# Design review: a minibinder for tubulin-specific chaperone A

The target is tubulin-specific chaperone A from Sordariomycetes.

Target sequence: MPAPSPLTIATQAVNRLVKEEQYYQKELAQQTERVKKLEAEAANSKDGGGDDNAEFMLRQERKAIEETKTMFLPLSEKIGEAVRRLEEQIATAESEGGSADEMAKAKEALESGRAVGQPAAV

Starting binder sequence: SYEETISEIRSYTKKRAKEKGVSPRKAELIAGFAQDAYFEIKEKTDLPEEEILKKVFKIADELVS

Predicted complex (target, then binder):
């Protein structure tokens, strides 16, 4: 099997990392929603005595949230590195005449990587 | 083949992550970092594949620590 081109390698790296960032954003949102529900349940049962299962689940979910949050900085750093490598490979392919299909995919990946690595100020 | 090499890198990384008690989800992320390191070293150096793999496995070990 022929080796993938440097352009394709750089494209795939950005796409993989963007998917990972999207996963952690979704995971954080889901974890936050579960905590909100568990906090409401704990507040409603306050006068009726403790719910040890709810308190355990709340503690575990908050711990999971903190673990999820630790992933964003290293992921952002890797996305930035991957985007810069992709920019270099796009420039090289434009100079040397790369595949139109590869170039289209590379530019799509670049756009998505830039959006994630440098989110809009708004 | 590159597919076999990537599979070996990812398998090694996940095994080491499991040994260190790293969650399966974080192990997947670290495996991706090791894969990226392989291609970066391969692009930037003329090292033989064996030497590239040694460096990548060392990086993976450090990442799971």
């Amino acid at each position: 099997m022929p080796a993938p081109s440097p352009l394709t390698i750089a494209t795939q790296a950005v796409n993989r990392l963007v998917k990972e960032e999207q996963y952690y954003q979704k995971e954080l949102a889901q974890q936050t929603e579960r905590v909100k529900k568990l906090e409401a349940e704990a507040a409603n049962s306050k006068d009726g005595g403790g719910d040890d299962n709810a308190e355990f689940m709340l503690r575990q979910e908050r711990k999971a949230i903190e673990e999820t949050k630790t992933m964003f900085l290293p992921l952002s750093e890797k996305i930035g590195e991957a985007v810069r490598r992709l920019e270099e490979q796009i420039a090289t392919a434009e100079s040397e005449g790369g595949s139109a299909d590869e170039m289209a995919k590379a530019k799509e990946a670049l756009e998505s990587g830039r959006a994630v690595g440098q989110p809009a100020a708004v | 083949s590159y597919e076999e090499t990537i599979s070996e890198i990812r398998s090694y990384t996940k095994k080491r992550a499991k040994e260190k008690g790293v969650s399966p989800r974080k192990a997947e992320l670290i495996a991706g970092f090791a894969q990226d390191a392989y291609f970066e070293i391969k692009e930037k150096t003329d090292l033989p594949e064996e030497e590239i793999l040694k460096k990548v496995f060392k990086i993976a070990d450090e990442l799971v620590s």

All structures and effects on binding described here are computed predictions, not laboratory measurements.

## 1. Glutamate in place of Lys26

Lys26, on the binder's second helix, rests against the target's Met71. Modelled with the target, the glutamate variant seems a weaker binder than the starting design, which remains the working design. The variant has no reliable placement, so its contacts are unknown, though reversing the charge may be unfavorable here.

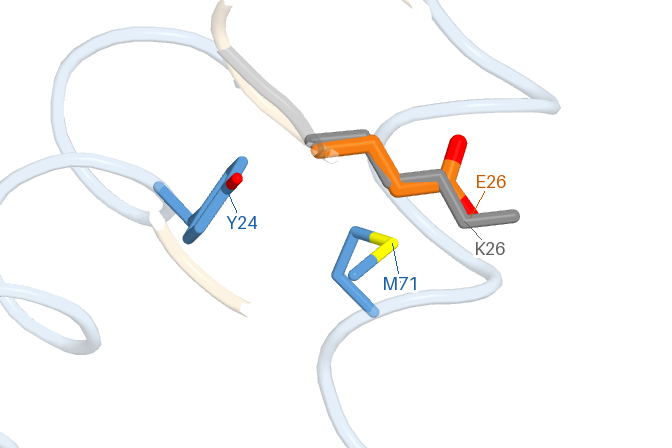
Glutamate (orange) in place of Lys26 (gray), overlaid on the earlier design's pose, with the target's Tyr24 and Met71 in blue. Only one of the repeated predictions is pictured each time, with dashes for its possible hydrogen bonds; the text follows the consensus of the predictions, so the two can differ.

## 2. Glutamate in place of Asp36

The binder's Asp36, also on the second helix, forms a salt bridge with the target's Arg16. With glutamate, predicted affinity is diminished versus the working design, and the binding mode becomes uncertain. The replacement keeps the charge and adds a methylene group, which suggests that the acid's reach matters.

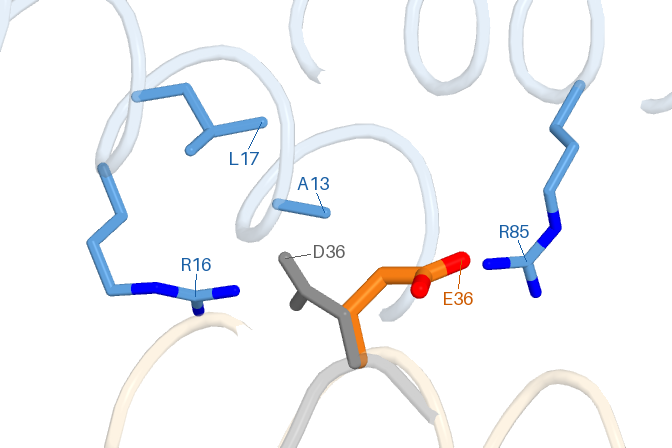
Glutamate in place of Asp36, overlaid on the earlier pose, with the target's Ala13, Arg16, Leu17 and Arg85.

## 3. Leucine in place of Gln35

Gln35 on the second helix only grazes the target's Arg16. Binding is predicted to be impaired in the leucine variant, and no dependable complex emerges. A polar side chain may suit the edge of this charged patch better, but so faint a contact explains little.

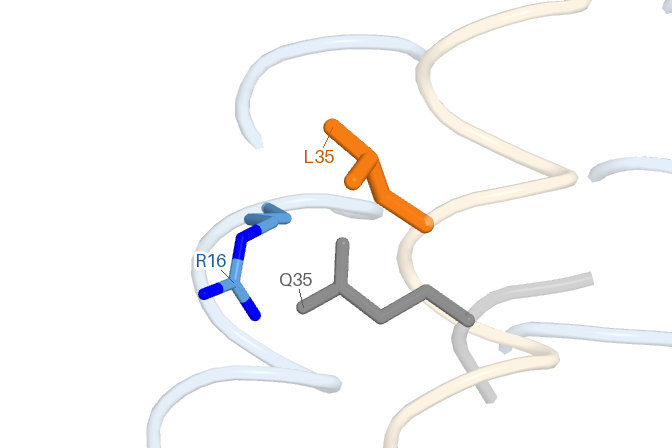
Leucine in place of Gln35, beside the target's Arg16.

## 4. Leucine in place of Arg25

Arg25, early in the second helix, makes a salt bridge with the target's Glu20 and lies against its Tyr23. Once leucine is introduced, the modelled interaction is undermined. The variant cannot be placed with confidence, plausibly because leucine has no charge to offer the target's acid.

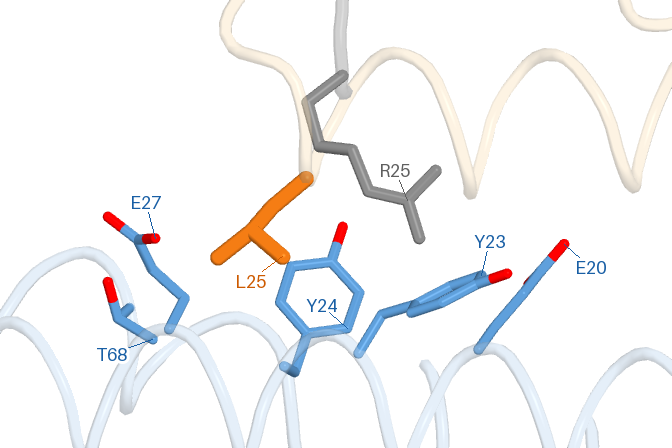
Leucine in place of Arg25, with the target's Glu20, Tyr23, Tyr24 and Glu27.

## 5. Histidine in place of Glu28

Glu28 sits about a turn beyond Arg25 and has no consistent contact with the target. In the modelled complex, the histidine variant appears a far stronger binder, and it becomes the working design.

His28 forms a hydrogen bond with the target's Glu20, while the binder's Tyr2 loses contact with the target's Ala3. The likely benefit is twofold: histidine supplies a polar partner for Glu20 and removes a negative charge that may repel it.

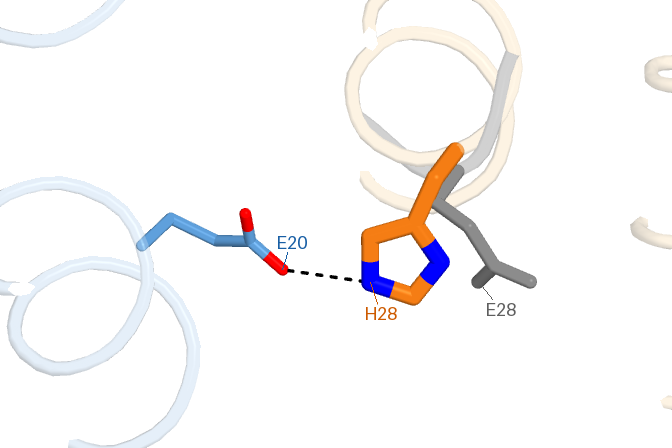
Histidine in place of Glu28, beside the target's Glu20.

## 6. Lysine in place of Arg25

Arg25 now pairs with the target's Glu20, leans on its Tyr23 and Tyr24, and has a backbone hydrogen bond with the latter. With lysine, expected affinity falls below that of the working design.

Lys25 keeps the Tyr24 contacts but leaves Glu20 and Tyr23 for a salt bridge with the target's Glu27. Elsewhere, the binder's Ser23 gains a hydrogen bond to target Glu67, and its Glu43 loses a salt bridge with target Arg85. Positive charge alone seems insufficient, perhaps because arginine's flat guanidinium group better combines ion pairing with aromatic packing.

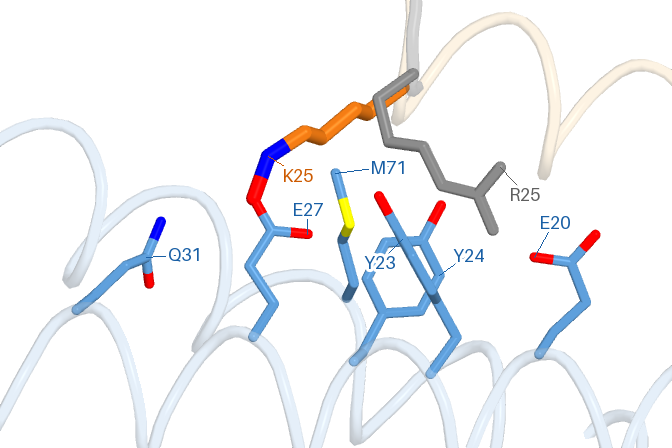
Lysine in place of Arg25, with the target's Glu20, Tyr23, Tyr24 and Glu27.

## 7. Tyrosine in place of Gly32

Gly32, midway along the second helix, hydrogen-bonds through its backbone to the target's Arg16. Predicted binding is severely impaired with tyrosine, and the binder finds no well-defined position. Glycine probably lets the helix approach the target closely, leaving no room for a ring.

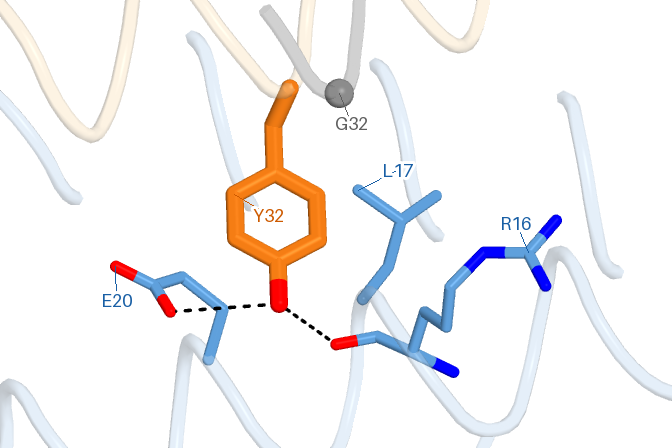
Tyrosine in place of Gly32, with the target's Arg16, Leu17 and Glu20.

## 8. Tyrosine in place of Ile30

Ile30 lies on the second helix without any lasting target contact. Once this replacement is made, the computed interaction is strengthened, and Tyr30 joins His28 in the working design.

The tyrosine has no regular target partner either, although the salt bridge to the target's Arg85 passes from the binder's Glu43 to its Glu40. The effect may be indirect, through the seating of the helix, but the contacts do not establish a cause.

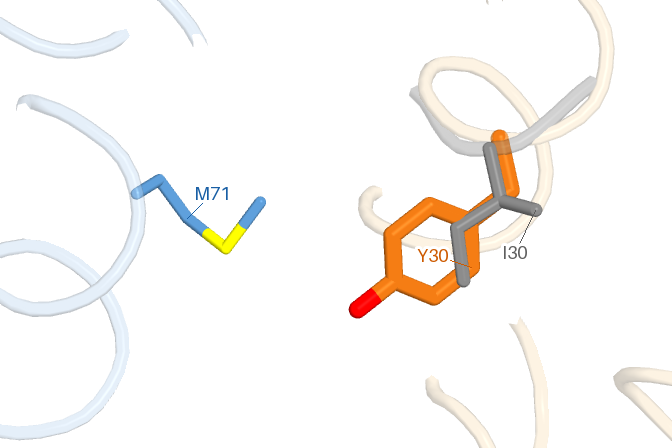
Tyrosine in place of Ile30, with the target's Met71.

## 9. Serine in place of Glu43

Glu43, late in the second helix, now only brushes the target's Pro6 and Gln89. Modelled with the target, the serine variant looks a much weaker binder. Ser43 makes no persistent contact, and the binder's Leu29 loses its packing against the target's Glu20. These changes hardly explain so large a loss, though longer-range attraction between Glu43 and the target's Arg85 may matter.

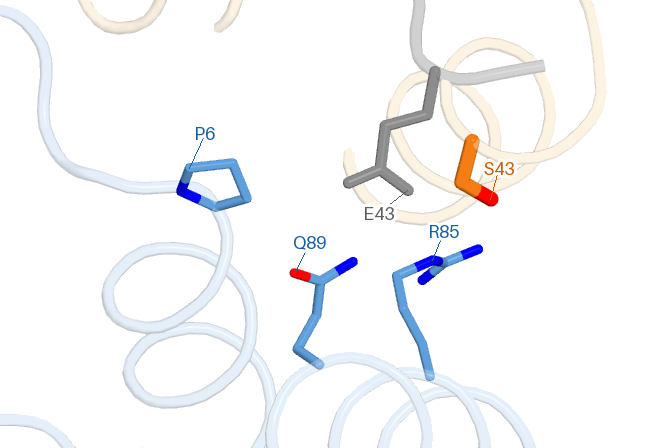
Serine in place of Glu43, with the target's Pro6, Arg85 and Gln89.

## 10. Tyrosine in place of Asp36

In the working design, Asp36 still forms its salt bridge with the target's Arg16. Predicted affinity is greatly diminished with tyrosine, and the geometry of the complex is unresolved. The neutral ring cannot reproduce the ion pair and may also crowd the site.

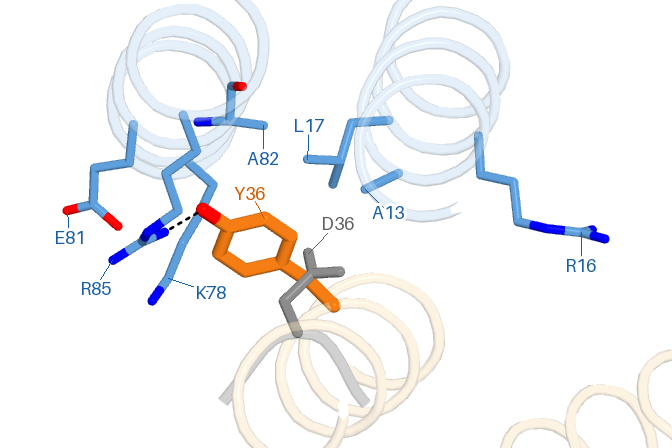
Tyrosine in place of Asp36, with target residues including Arg16, Leu17, Lys78 and Arg85.

## 11. Phenylalanine in place of Leu29

Leu29 on the second helix nestles against the target's Glu20, Met71 and Leu75. The phenylalanine variant is heavily impaired in predicted binding and has no trustworthy pose. Both residues are hydrophobic, so shape is the likelier problem: a broad, rigid ring may not fit where branched leucine does.

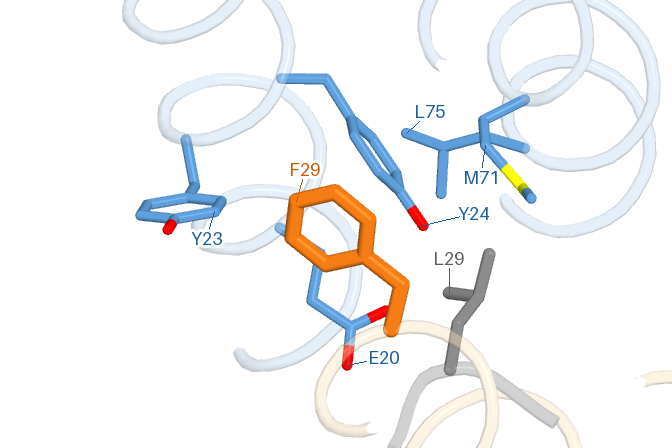
Phenylalanine in place of Leu29, with the target's Glu20, Tyr24, Met71 and Leu75.

## 12. Tryptophan in place of Asp36

This step puts an indole ring where Asp36 pairs with the target's Arg16. With the replacement made, the modelled interaction is badly undermined, and no convincing arrangement appears. Aromatic rings can stack on arginine, but here neither tryptophan nor tyrosine seems able to substitute for a compact acid.

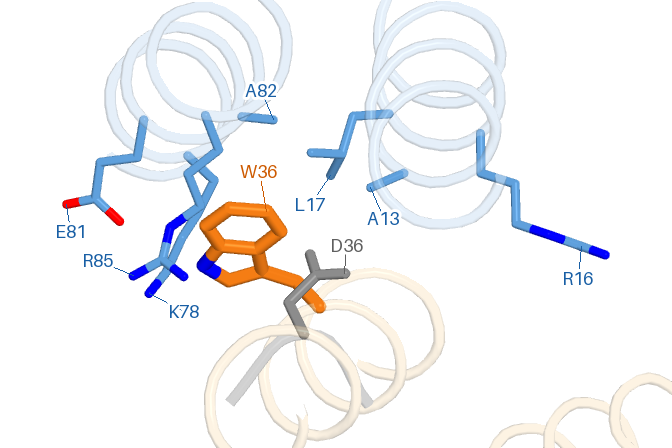
Tryptophan in place of Asp36, with target residues including Ala13, Arg16, Lys78 and Arg85.

## 13. Asparagine in place of Phe39

Phe39 on the second helix sits against the target's Ile9. In the modelled complex, the asparagine variant seems a stronger binder, and Asn39 is carried forward with His28 and Tyr30.

Asn39 still touches Ile9, so that contact does not require a ring. A smaller polar residue may be easier to accommodate here, but the unchanged contacts leave the gain unexplained.

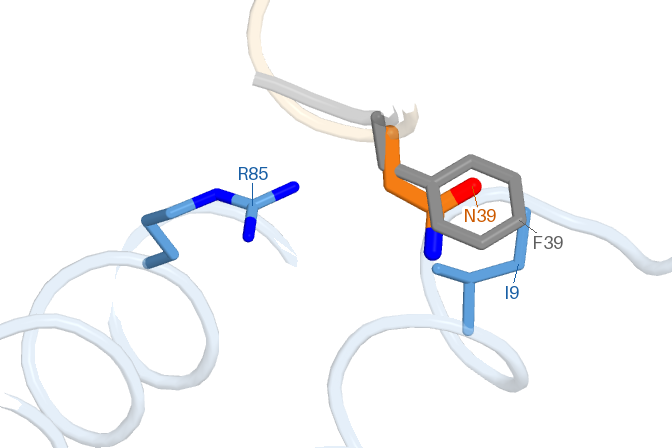
Asparagine in place of Phe39, with the target's Ile9 and Arg85.

## 14. Leucine in place of Arg25, in a new background

The replacement from step 4 is applied to the current working design, where Arg25 bridges to the target's Glu20 and contacts its Tyr23 and Tyr24. Expected affinity is sharply diminished.

Leu25 lies against the target's Tyr23, Tyr24, Glu27 and Met71, with a backbone hydrogen bond to Tyr24. The binder's His28 and Leu29 gain packing with target Glu20 and Met71 respectively, and its Phe33 trades target Leu17 for Pro74. The added packing apparently cannot make up for the missing salt bridge.

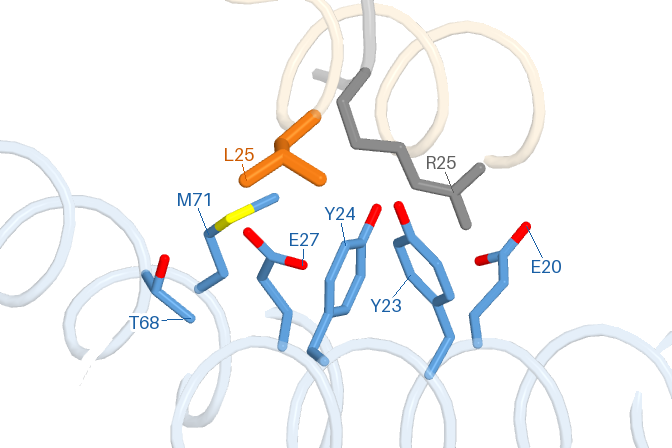
Leucine in place of Arg25, with the target's Glu20, Tyr23, Tyr24, Glu27 and Met71.

## 15. Methionine in place of Asp36

Here a flexible, neutral side chain replaces the acid that pairs with the target's Arg16. Binding is predicted to be greatly impaired, and the binder's placement is doubtful. Methionine adapts to its surroundings more readily than a ring, so aromatic bulk alone is unlikely to explain this position's sensitivity.

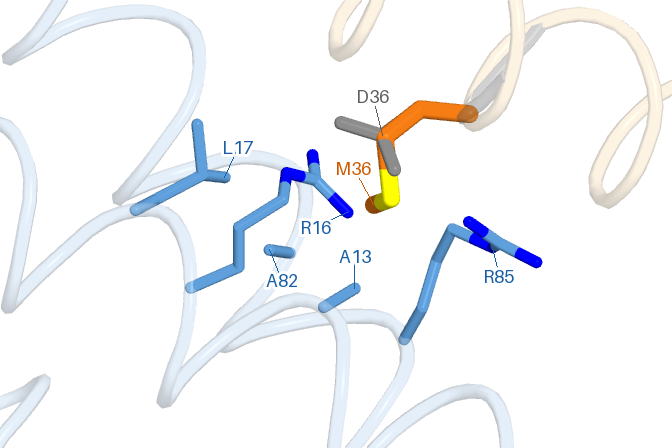
Methionine in place of Asp36, overlaid on the earlier pose, with the target's Ala13, Arg16, Leu17 and Arg85.

## 16. Phenylalanine in place of Tyr2

Tyr2, on the binder's first helix, rests on the target's Ala3, Pro4 and Ile9. Once the replacement is made, the predicted interaction is preserved at about the same strength, and the working design keeps tyrosine. Phe2 touches the same residues, suggesting that the ring does the packing and the hydroxyl adds little.

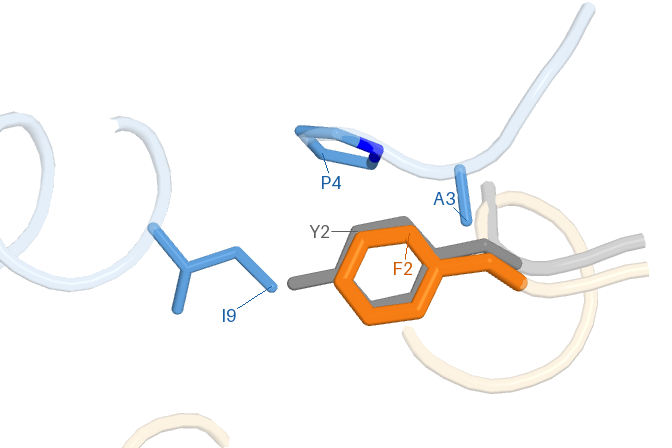
Phenylalanine in place of Tyr2, with the target's Ala3, Pro4 and Ile9.

## 17. Glutamate in place of Arg25

This step reverses the charge of Arg25, which engages the target's Glu20, Tyr23 and Tyr24. Modelled with the target, the variant appears a far weaker binder, with no reliable docking position. An acid here probably faces repulsion from the target's Glu20 and Glu27, besides forfeiting the salt bridge.

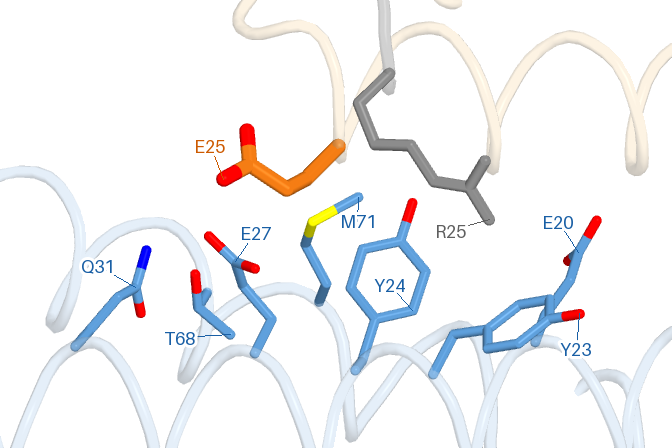
Glutamate in place of Arg25, with the target's Glu20, Tyr23, Tyr24 and Glu27.

## 18. Tyrosine in place of Phe33

Phe33 on the second helix lies among the target's Leu17, Leu75 and Lys78. With tyrosine, computed affinity drops far below that of the working design, and the bound structure is uncertain. The only addition is a hydroxyl, which may clash or become buried without a hydrogen-bond partner.

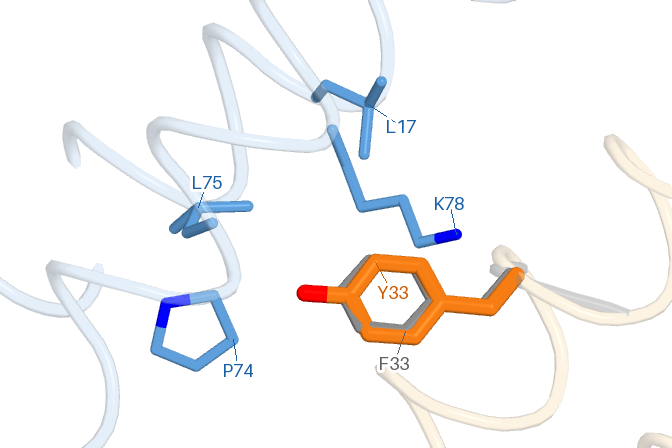
Tyrosine in place of Phe33, overlaid on the earlier pose, with the target's Leu17, Pro74, Leu75 and Lys78.

## 19. Leucine in place of Asp36

Leucine brings similar branching, in nonpolar form, to the position where Asp36 meets the target's Arg16. Predicted binding is strongly impaired, and no credible pose results. Leucine approximates the shape and glutamate keeps the charge, yet neither matches aspartate, which suggests that the site needs both properties.

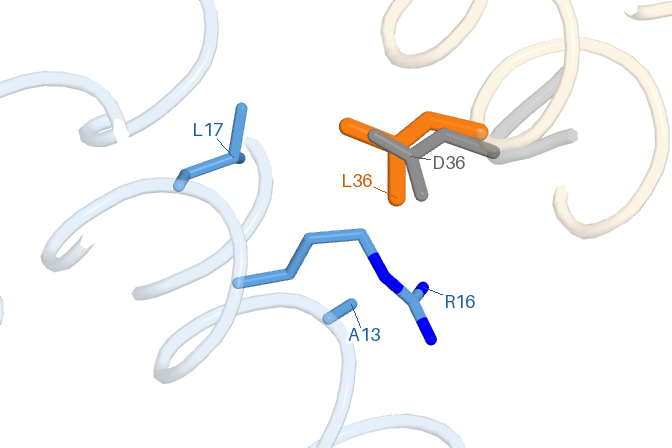
Leucine in place of Asp36, with the target's Ala13, Arg16 and Leu17.

## The resulting design

The best design of the series has histidine in place of Glu28, tyrosine in place of Ile30 and asparagine in place of Phe39. It is predicted to bind far better than the starting design, and its interface is modelled with confidence.

Final binder sequence: SYEETISEIRSYTKKRAKEKGVSPRKAHLYAGFAQDAYNEIKEKTDLPEEEILKKVFKIADELVS

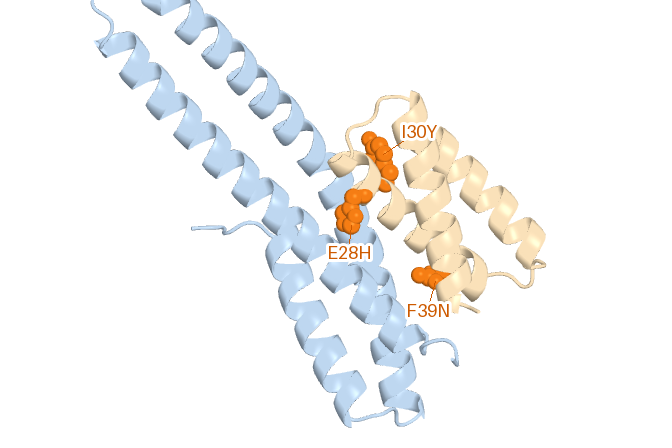
The whole final complex, with the target in pale blue, the binder in pale orange and the side chains that differ from the start as orange spheres.

## What this target wants from a binder

The predictions favor an interface carried by the binder's second helix, with well-matched partners for the target's Glu20 and Arg16. Glu20 is best served by a salt bridge from the binder's Arg25 and a hydrogen bond from its His28, the replacement with the largest predicted gain. Arg16 pairs with the binder's short Asp36 and with the backbone of its Gly32.

Alongside these polar contacts, the models favor closely fitting nonpolar side chains. In the final complex, the binder's Leu29 lies against target Glu20 and Tyr24, and its Phe33 against target Leu17, Leu75 and Lys78.

Toward the edges, the predictions support keeping the binder's Lys26 against target Met71. They also support its Glu43, which in the final complex has a salt bridge with target Arg85 and a hydrogen bond to target Gln89. The binder's Tyr30 and Asn39 are favored for reasons that remain unclear, and either tyrosine or phenylalanine serves at position 2.

On the binder, the predictions argue against acids at positions 25, 26 and 28, a bulky ring at 29 or 32, an added hydroxyl at 33, leucine at 35 and serine at 43. Every replacement tried for Arg25 or Asp36 lowers predicted affinity, even those that keep the charge, so side-chain geometry appears to matter along with charge at both sites.